# Nanobody design against an Rrf2 family transcriptional regulator

The target was an Rrf2 family transcriptional regulator from Gammaproteobacteria bacterium RBG_16_57_12.

Target sequence: MISQTGKHALHVLGYLAENPDKCISGQDIAKAIDVPANYLGKILNQLAKHGFVDSRKGWGGGFTIMESAMHRPISEVLDMIQGPTATQKKECAFGLGECNDDQPCPLHVFYKPVRALYEDMLKNVTIGQLSLKRK

Starting nanobody, numbered sequentially rather than by an antibody scheme: QVQLQESGGGLVQAGGSLRLSCAGSGRISVLAIMAWFRQAPGKEREFVSSISSSNGKTVYRDSVKGRFTIARDNAANAVYLQMNSLKPEDTAVYYCAAFDVLDSELYWGQGTQVTVSS

Predicted starting complex, target first:
């Protein structure tokens, strides 16, 4: 399952990917995705450190999505934020520990038949695809 | 707030066909898995078929493979289930489901009855 921090990271990247030419402040990003600015500071710094966004300091500074990041799968972001266990282990998609037939999570019945599609999405959907228009 | 509404259920003779529709309202992300489940009286709700919104890959329950076809229309925010060669054991309430992977939210429709007479 994607953690709350992982969801926020993907929402940040999706928003920046919709505005690839803009340098957007951390406060404006936080407002756009409805998350407290202090909470996002660590996420944004990790994204910058790992090459997903470019960070500009000073007056008028902010964050811009890296062009190279647009082509990277979302699993790379999740692995960086949550560690490999969130995307590669047999964890419950809903974050309830490891799922197995001996100790199934409450949503095991739903997740078991769709797990392959879920894992395929994480490995193959790119950050750029998070910005797809719905027209 | 995603809302799902099924339609197309009814009474049909064995060997017949029905097409179920599921219309969605609200925002569904590109990271969504649309699915059909069914529940016969006294039984657990069971998986029928699923389709990925991102690339159209499908999964089928073995007992319906070759007889049922799931399809999607992302522009219409809809998913369909074409059910051919229907059998009495396909009798159930059919539920549309949507799992938004990005927000980890699971949505269910209210169901549509399918009854297959012998």

All structures and effects on binding described here came from computation, not experiment.

## The CDR2 and CDR3 contacts

The first candidate made the changes S50T/S53A in CDR2 of the starting nanobody, which served as the template until a candidate improved on it. S50 had grazed target V114 and L117, while S53 had no consistent partner. Predicted affinity decreased. T50 rested against target L117 and A53 remained free, so the contacts did not explain the loss.

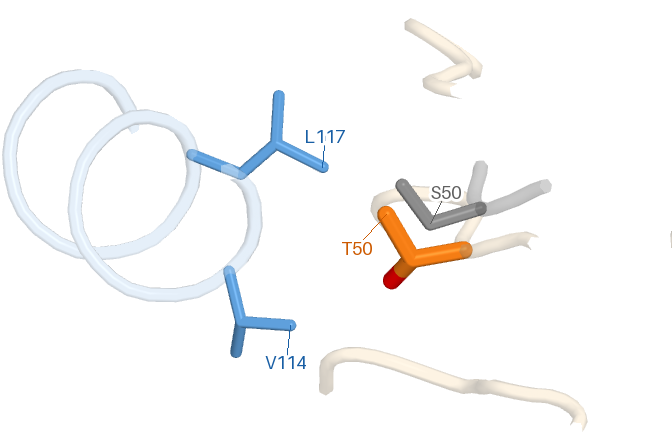
S50T beside target V114 and L117, with the old side chain gray, the new one orange and target residues blue. The close-ups each come from a single predicted structure, whose polar contacts are dashed; the description keeps to bonds found in a majority of the models.

L102Y/D103N altered CDR3, where L102 lay against target L10 and H11 and D103 hydrogen-bonded to that histidine. Computed binding went down. Y102 kept the leucine's contacts and added a hydrogen bond to target H11, but N103 lost its own and only brushed target K7. Removing a negative charge near that lysine may have cost more than the tyrosine supplied.

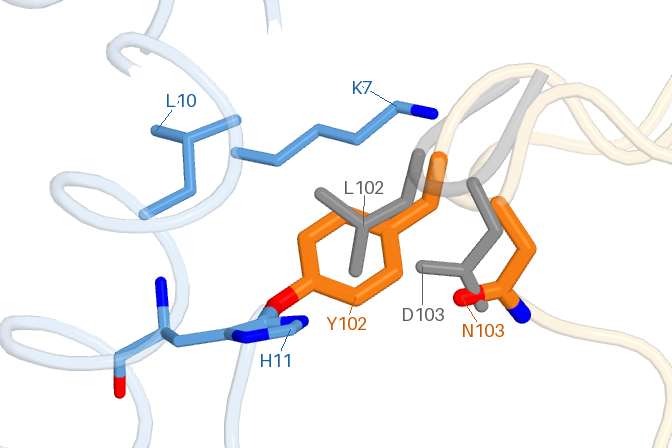
L102Y/D103N with target K7, L10 and H11.

The next candidate was V30L/L102S. In CDR1, V30 had skimmed target M121, Q129, L130, L132 and R134, while L102 covered target L10 and H11. Predicted affinity decreased sharply, and the nanobody could not be placed reliably. Serine may have been too small and polar to cover target L10, although the larger residue at position 30 could also have interfered.

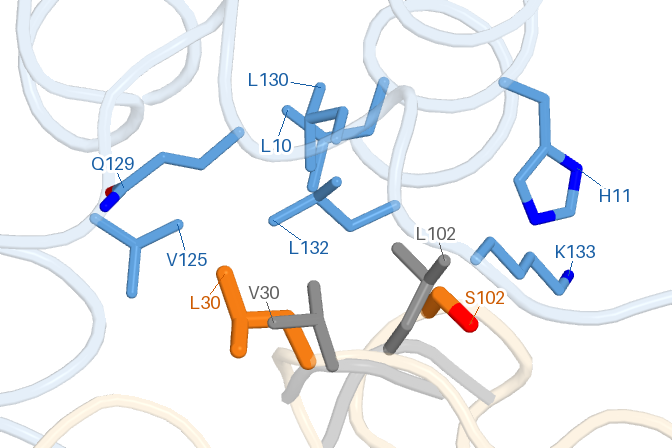
V30L/L102S with target residues including L10, H11, Q129 and L130.

N55K/L102F replaced the hydrogen-bond partner of target D120 along with the leucine at target L10 and H11. The pair was predicted to be very harmful, leaving no trustworthy model of the complex. Lysine might have seemed a good match for an aspartate, but it could not be judged apart from the phenylalanine, whose rigid ring may have fitted poorly.

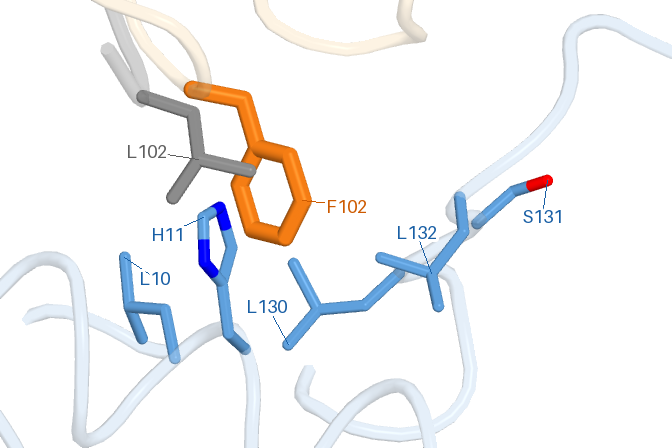
L102F with target residues including L10, H11 and L130.

In S50G/L106M, the residues replaced were the serine near target V114 and L117 and a CDR3 leucine lying against target F110. Computed binding stayed about level, and the template was retained. G50 still grazed target L117, while M106 contacted target F94 instead of F110. Exchanging one aromatic partner for another was plausibly an even trade.

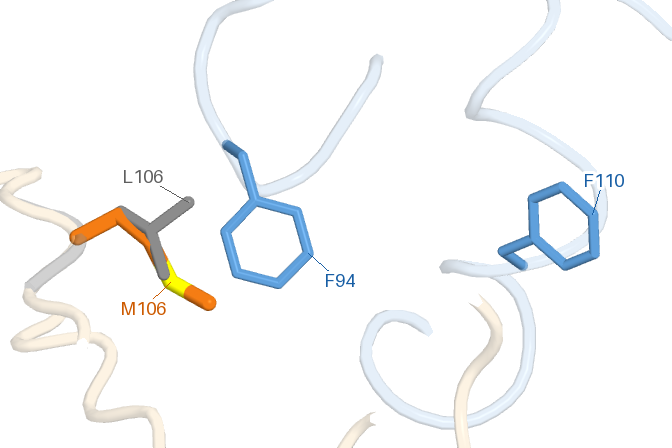
L106M with target F94 and F110.

## CDR1 and the surface around target M121

L31F/K57I changed a CDR1 leucine nestled among target I74, M121, V125 and L130, and a CDR2 lysine that formed a salt bridge with target D120. This candidate was predicted to diminish binding greatly, and its position on the target was uncertain. The ring may have crowded the hydrophobic patch, while isoleucine could not pair with the aspartate's charge.

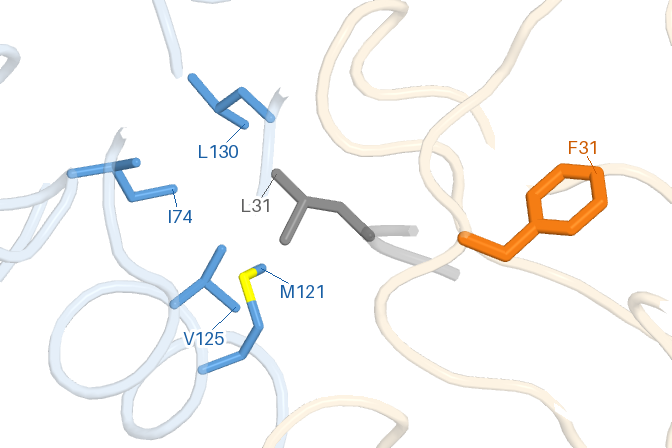
L31F with target I74, M121, V125 and L130.

S29A/L31D changed the same leucine together with a serine that lightly touched target R134. Computed binding went down steeply, and no dependable arrangement emerged. The aspartate was the likelier cause, because burying a charge among nonpolar side chains strips away its water without supplying a partner.

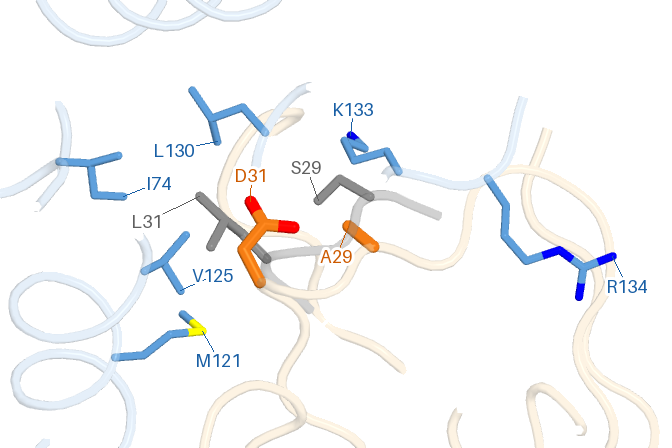
S29A/L31D with target I74, M121, V125, L130, K133 and R134.

I33Q/F99A involved both CDR1 and CDR3. I33 had rested on target V114, L117 and Y118, and F99 on target F110 and Y118. A large decrease in predicted affinity followed, with no convincing bound structure. Making one side chain polar and truncating the other probably removed much of the hydrophobic contact, though their shares could not be separated.

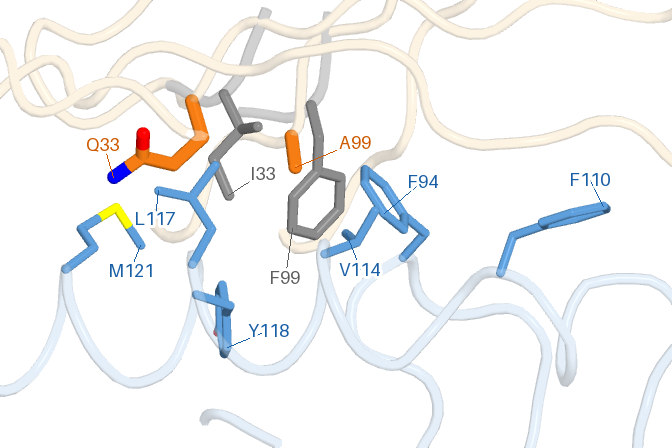
I33Q/F99A with target residues including F110, V114, L117 and Y118.

I28A/L31G exchanged an isoleucine at the fringe of target R134 and the leucine in the patch around target I74 and M121. These changes were predicted to be severely harmful, and the binding geometry was unresolved. Glycine would have left the patch unfilled and may also have loosened the loop.

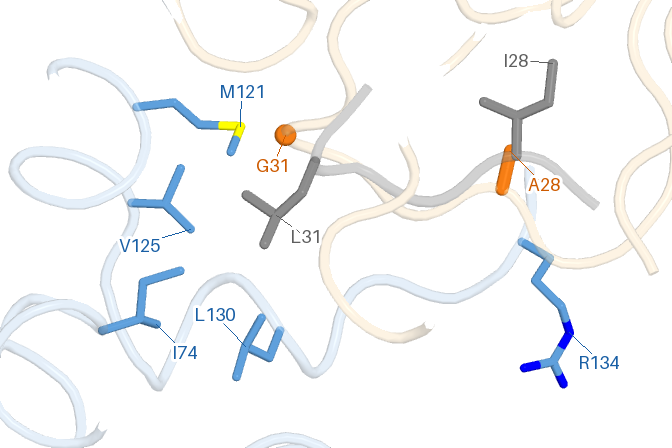
I28A/L31G with target I74, M121, V125, L130 and R134.

S29N/K57V replaced the serine near target R134 and the lysine paired with target D120. Predicted affinity decreased, so the starting design remained the template. N29 found no regular partner, V57 lay against target L117, and the nanobody's I33 lost contact with target V114. The new nonpolar contact apparently did not compensate for the missing salt bridge.

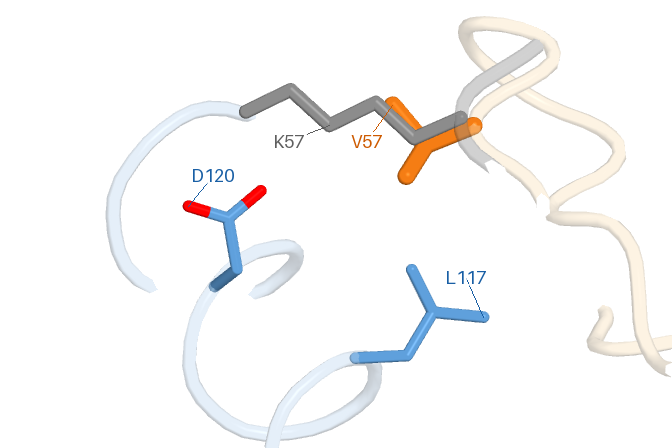
K57V with target L117 and D120.

## The loops facing target K7, D120 and M121

S52W/S104D changed two serines with only glancing contacts, S52 at target L117 and M121, and S104 at target M1, I2 and K7. Computed binding went far down, and the complex could not be modelled with confidence. Tryptophan may have lacked room so close to the target helix, but the added charge could also have contributed.

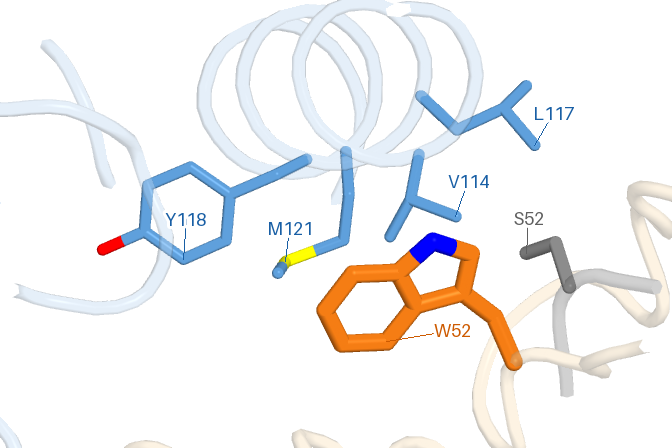
S52W with target V114, L117, Y118 and M121.

S29T/L31M changed the serine near target R134 and the leucine among target I74, M121, V125 and L130. The pair was predicted to boost binding and became the new template. T29 had no lasting contact. M31 kept target I74, M121 and L130 but not V125, and the nanobody's S104 settled against target F94. Flexible, nonpolar methionine may have suited the patch in a way that phenylalanine, aspartate and glycine had not, although it was never tested alone.

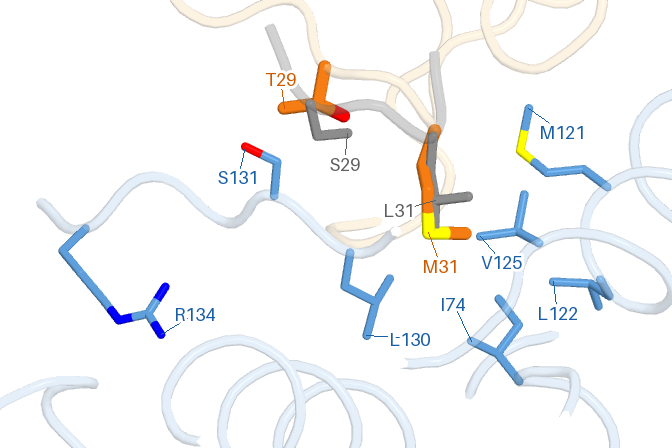
S29T/L31M with target residues including I74, M121, V125, L130 and R134.

On this template, N55D/L102M replaced the asparagine bonded to target D120 and the leucine against target L10 and H11. Predicted affinity decreased, and both changes were dropped. M102 preserved the leucine's contacts, whereas D55 brought a negative charge close to target D120. Repulsion between the aspartates was the likeliest explanation.

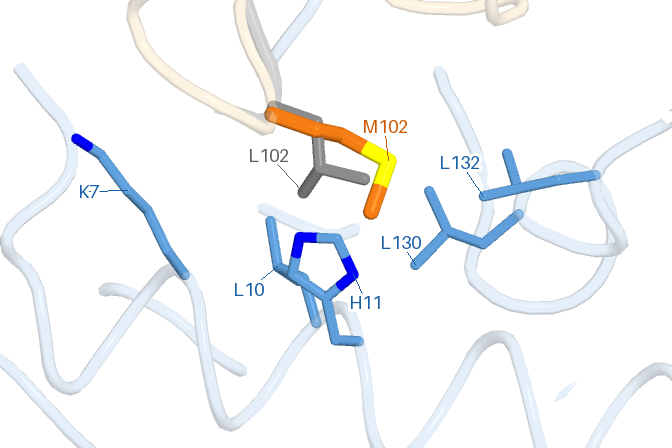
L102M with target residues including K7, L10 and H11.

S50G/D103E came next. S50 had lightly touched target V114 and L117, while D103 made a backbone hydrogen bond with target K7 and a hydrogen bond with target H11. Computed binding went up, and both changes entered the template. E103 kept the bond to target H11 and formed a salt bridge with target K7. G50 just reached target L117, and the contact between nanobody S104 and target F94 disappeared. Since S50G had appeared earlier in a neutral pair, the longer reach of glutamate was the more plausible source of the gain, though it was not isolated.

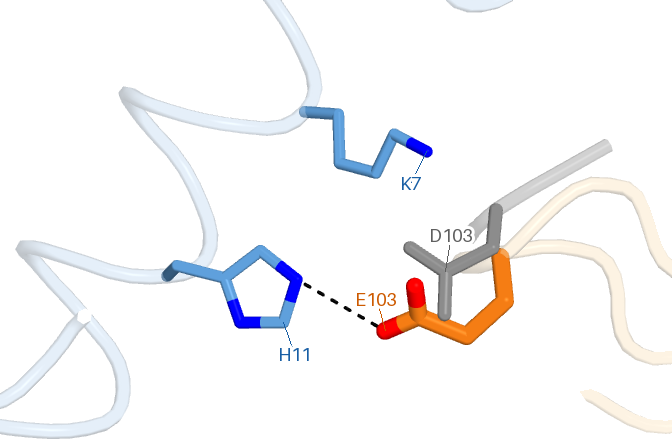
D103E with target K7 and H11.

## CDR1 and CDR2 along target L117 to V125

In S54L/K57I, the original serine lay against target M121 and the lysine paired with target D120. The combination was predicted to diminish binding and was set aside. L54 spread across target M121, N124 and V125, and I57 met target L117. As with valine at position 57, added packing seemed a poor substitute for the salt bridge.

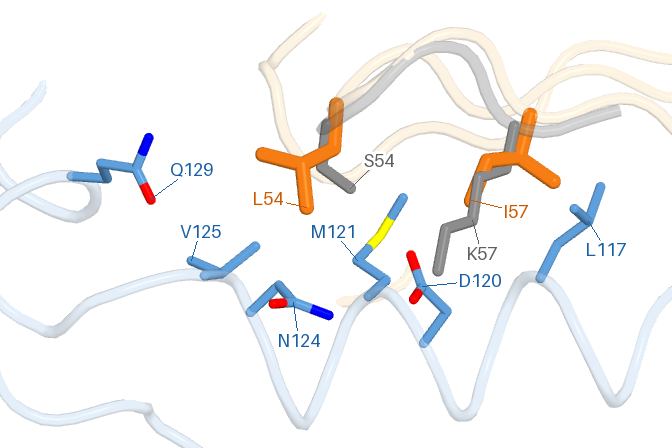
S54L/K57I with target residues including L117, D120, M121, N124 and V125.

R27P/I33T replaced an arginine with no regular partner and the isoleucine on target V114, L117 and Y118. Computed binding went down, leaving the template unchanged. P27 contacted target R134, and T33 touched target F110, V114 and Y118, hydrogen-bonding to the tyrosine but losing L117. The nanobody's V101 gained target I2 and F94, while its E103 lost the salt bridge to target K7. That loss and the more polar residue at position 33 may have outweighed the new contacts.

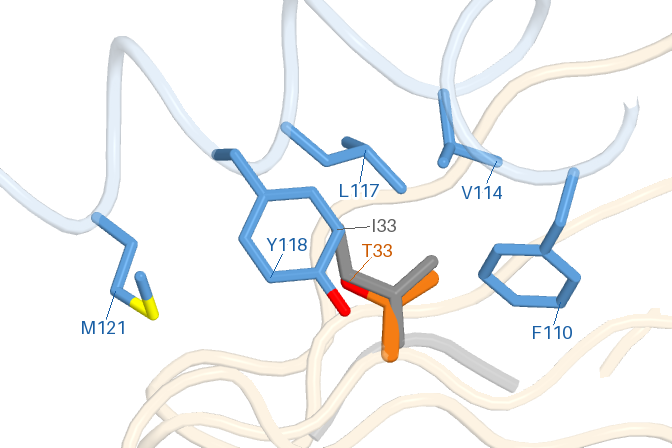
I33T with target F110, V114, L117, Y118 and M121.

A32Y/S53W changed an alanine that grazed target M121 and a serine with no consistent contact. These changes were predicted to be helpful and were kept. Y32 still only grazed target M121, and W53 had no stable partner on the target, so direct contacts did not account for the gain. Elsewhere, the nanobody's I33 gained target M121 and its S104 regained target F94, suggesting that the aromatic residues might have adjusted how the loops sat.

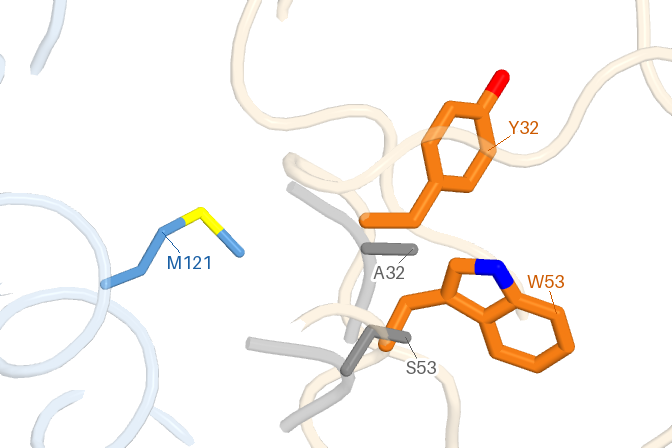
A32Y/S53W with target M121.

## The interface as a whole

The best design carried S29T/L31M/A32Y/S50G/S53W/D103E. Its predicted affinity was far above that of the starting nanobody, and its interface was modelled with confidence.

Final sequence: QVQLQESGGGLVQAGGSLRLSCAGSGRITVMYIMAWFRQAPGKEREFVSGISWSNGKTVYRDSVKGRFTIARDNAANAVYLQMNSLKPEDTAVYYCAAFDVLESELYWGQGTQVTVSS

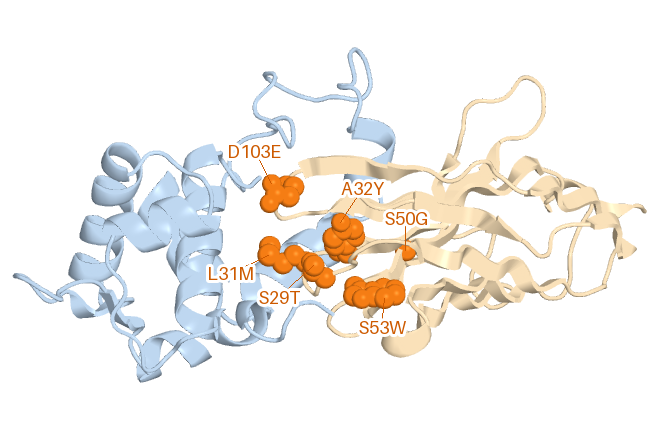
The final complex, with the target pale blue, the nanobody pale orange and side chains that differ from the start as orange spheres.

The predictions favored broad hydrophobic coverage of this target. Nanobody position 31 was best served by a flexible nonpolar side chain, with methionine meeting target L10, I74, M121 and L130. Nanobody I33, V59 and V101 covered the stretch from target V114 to M121, F37, F99 and L106 gathered around target F110, and framework F47 met target P113 and V114. No candidate that replaced nanobody L102, beside target L10 and H11, improved on its template.

Among polar contacts, the predictions favored nanobody N55 and K57 opposite target D120, and glutamate at position 103 to reach target K7 and H11. Glycine was accepted at nanobody position 50, as were aromatic residues at 32 and 53.

The predictions argued against a ring, a charge or glycine at nanobody position 31, polar residues at 33, a negative charge at 55, and trading the salt bridge at 57 for nonpolar contact. Bulk at 52 was also suspect. Because every change came in a pair, these preferences remained inferences about individual positions.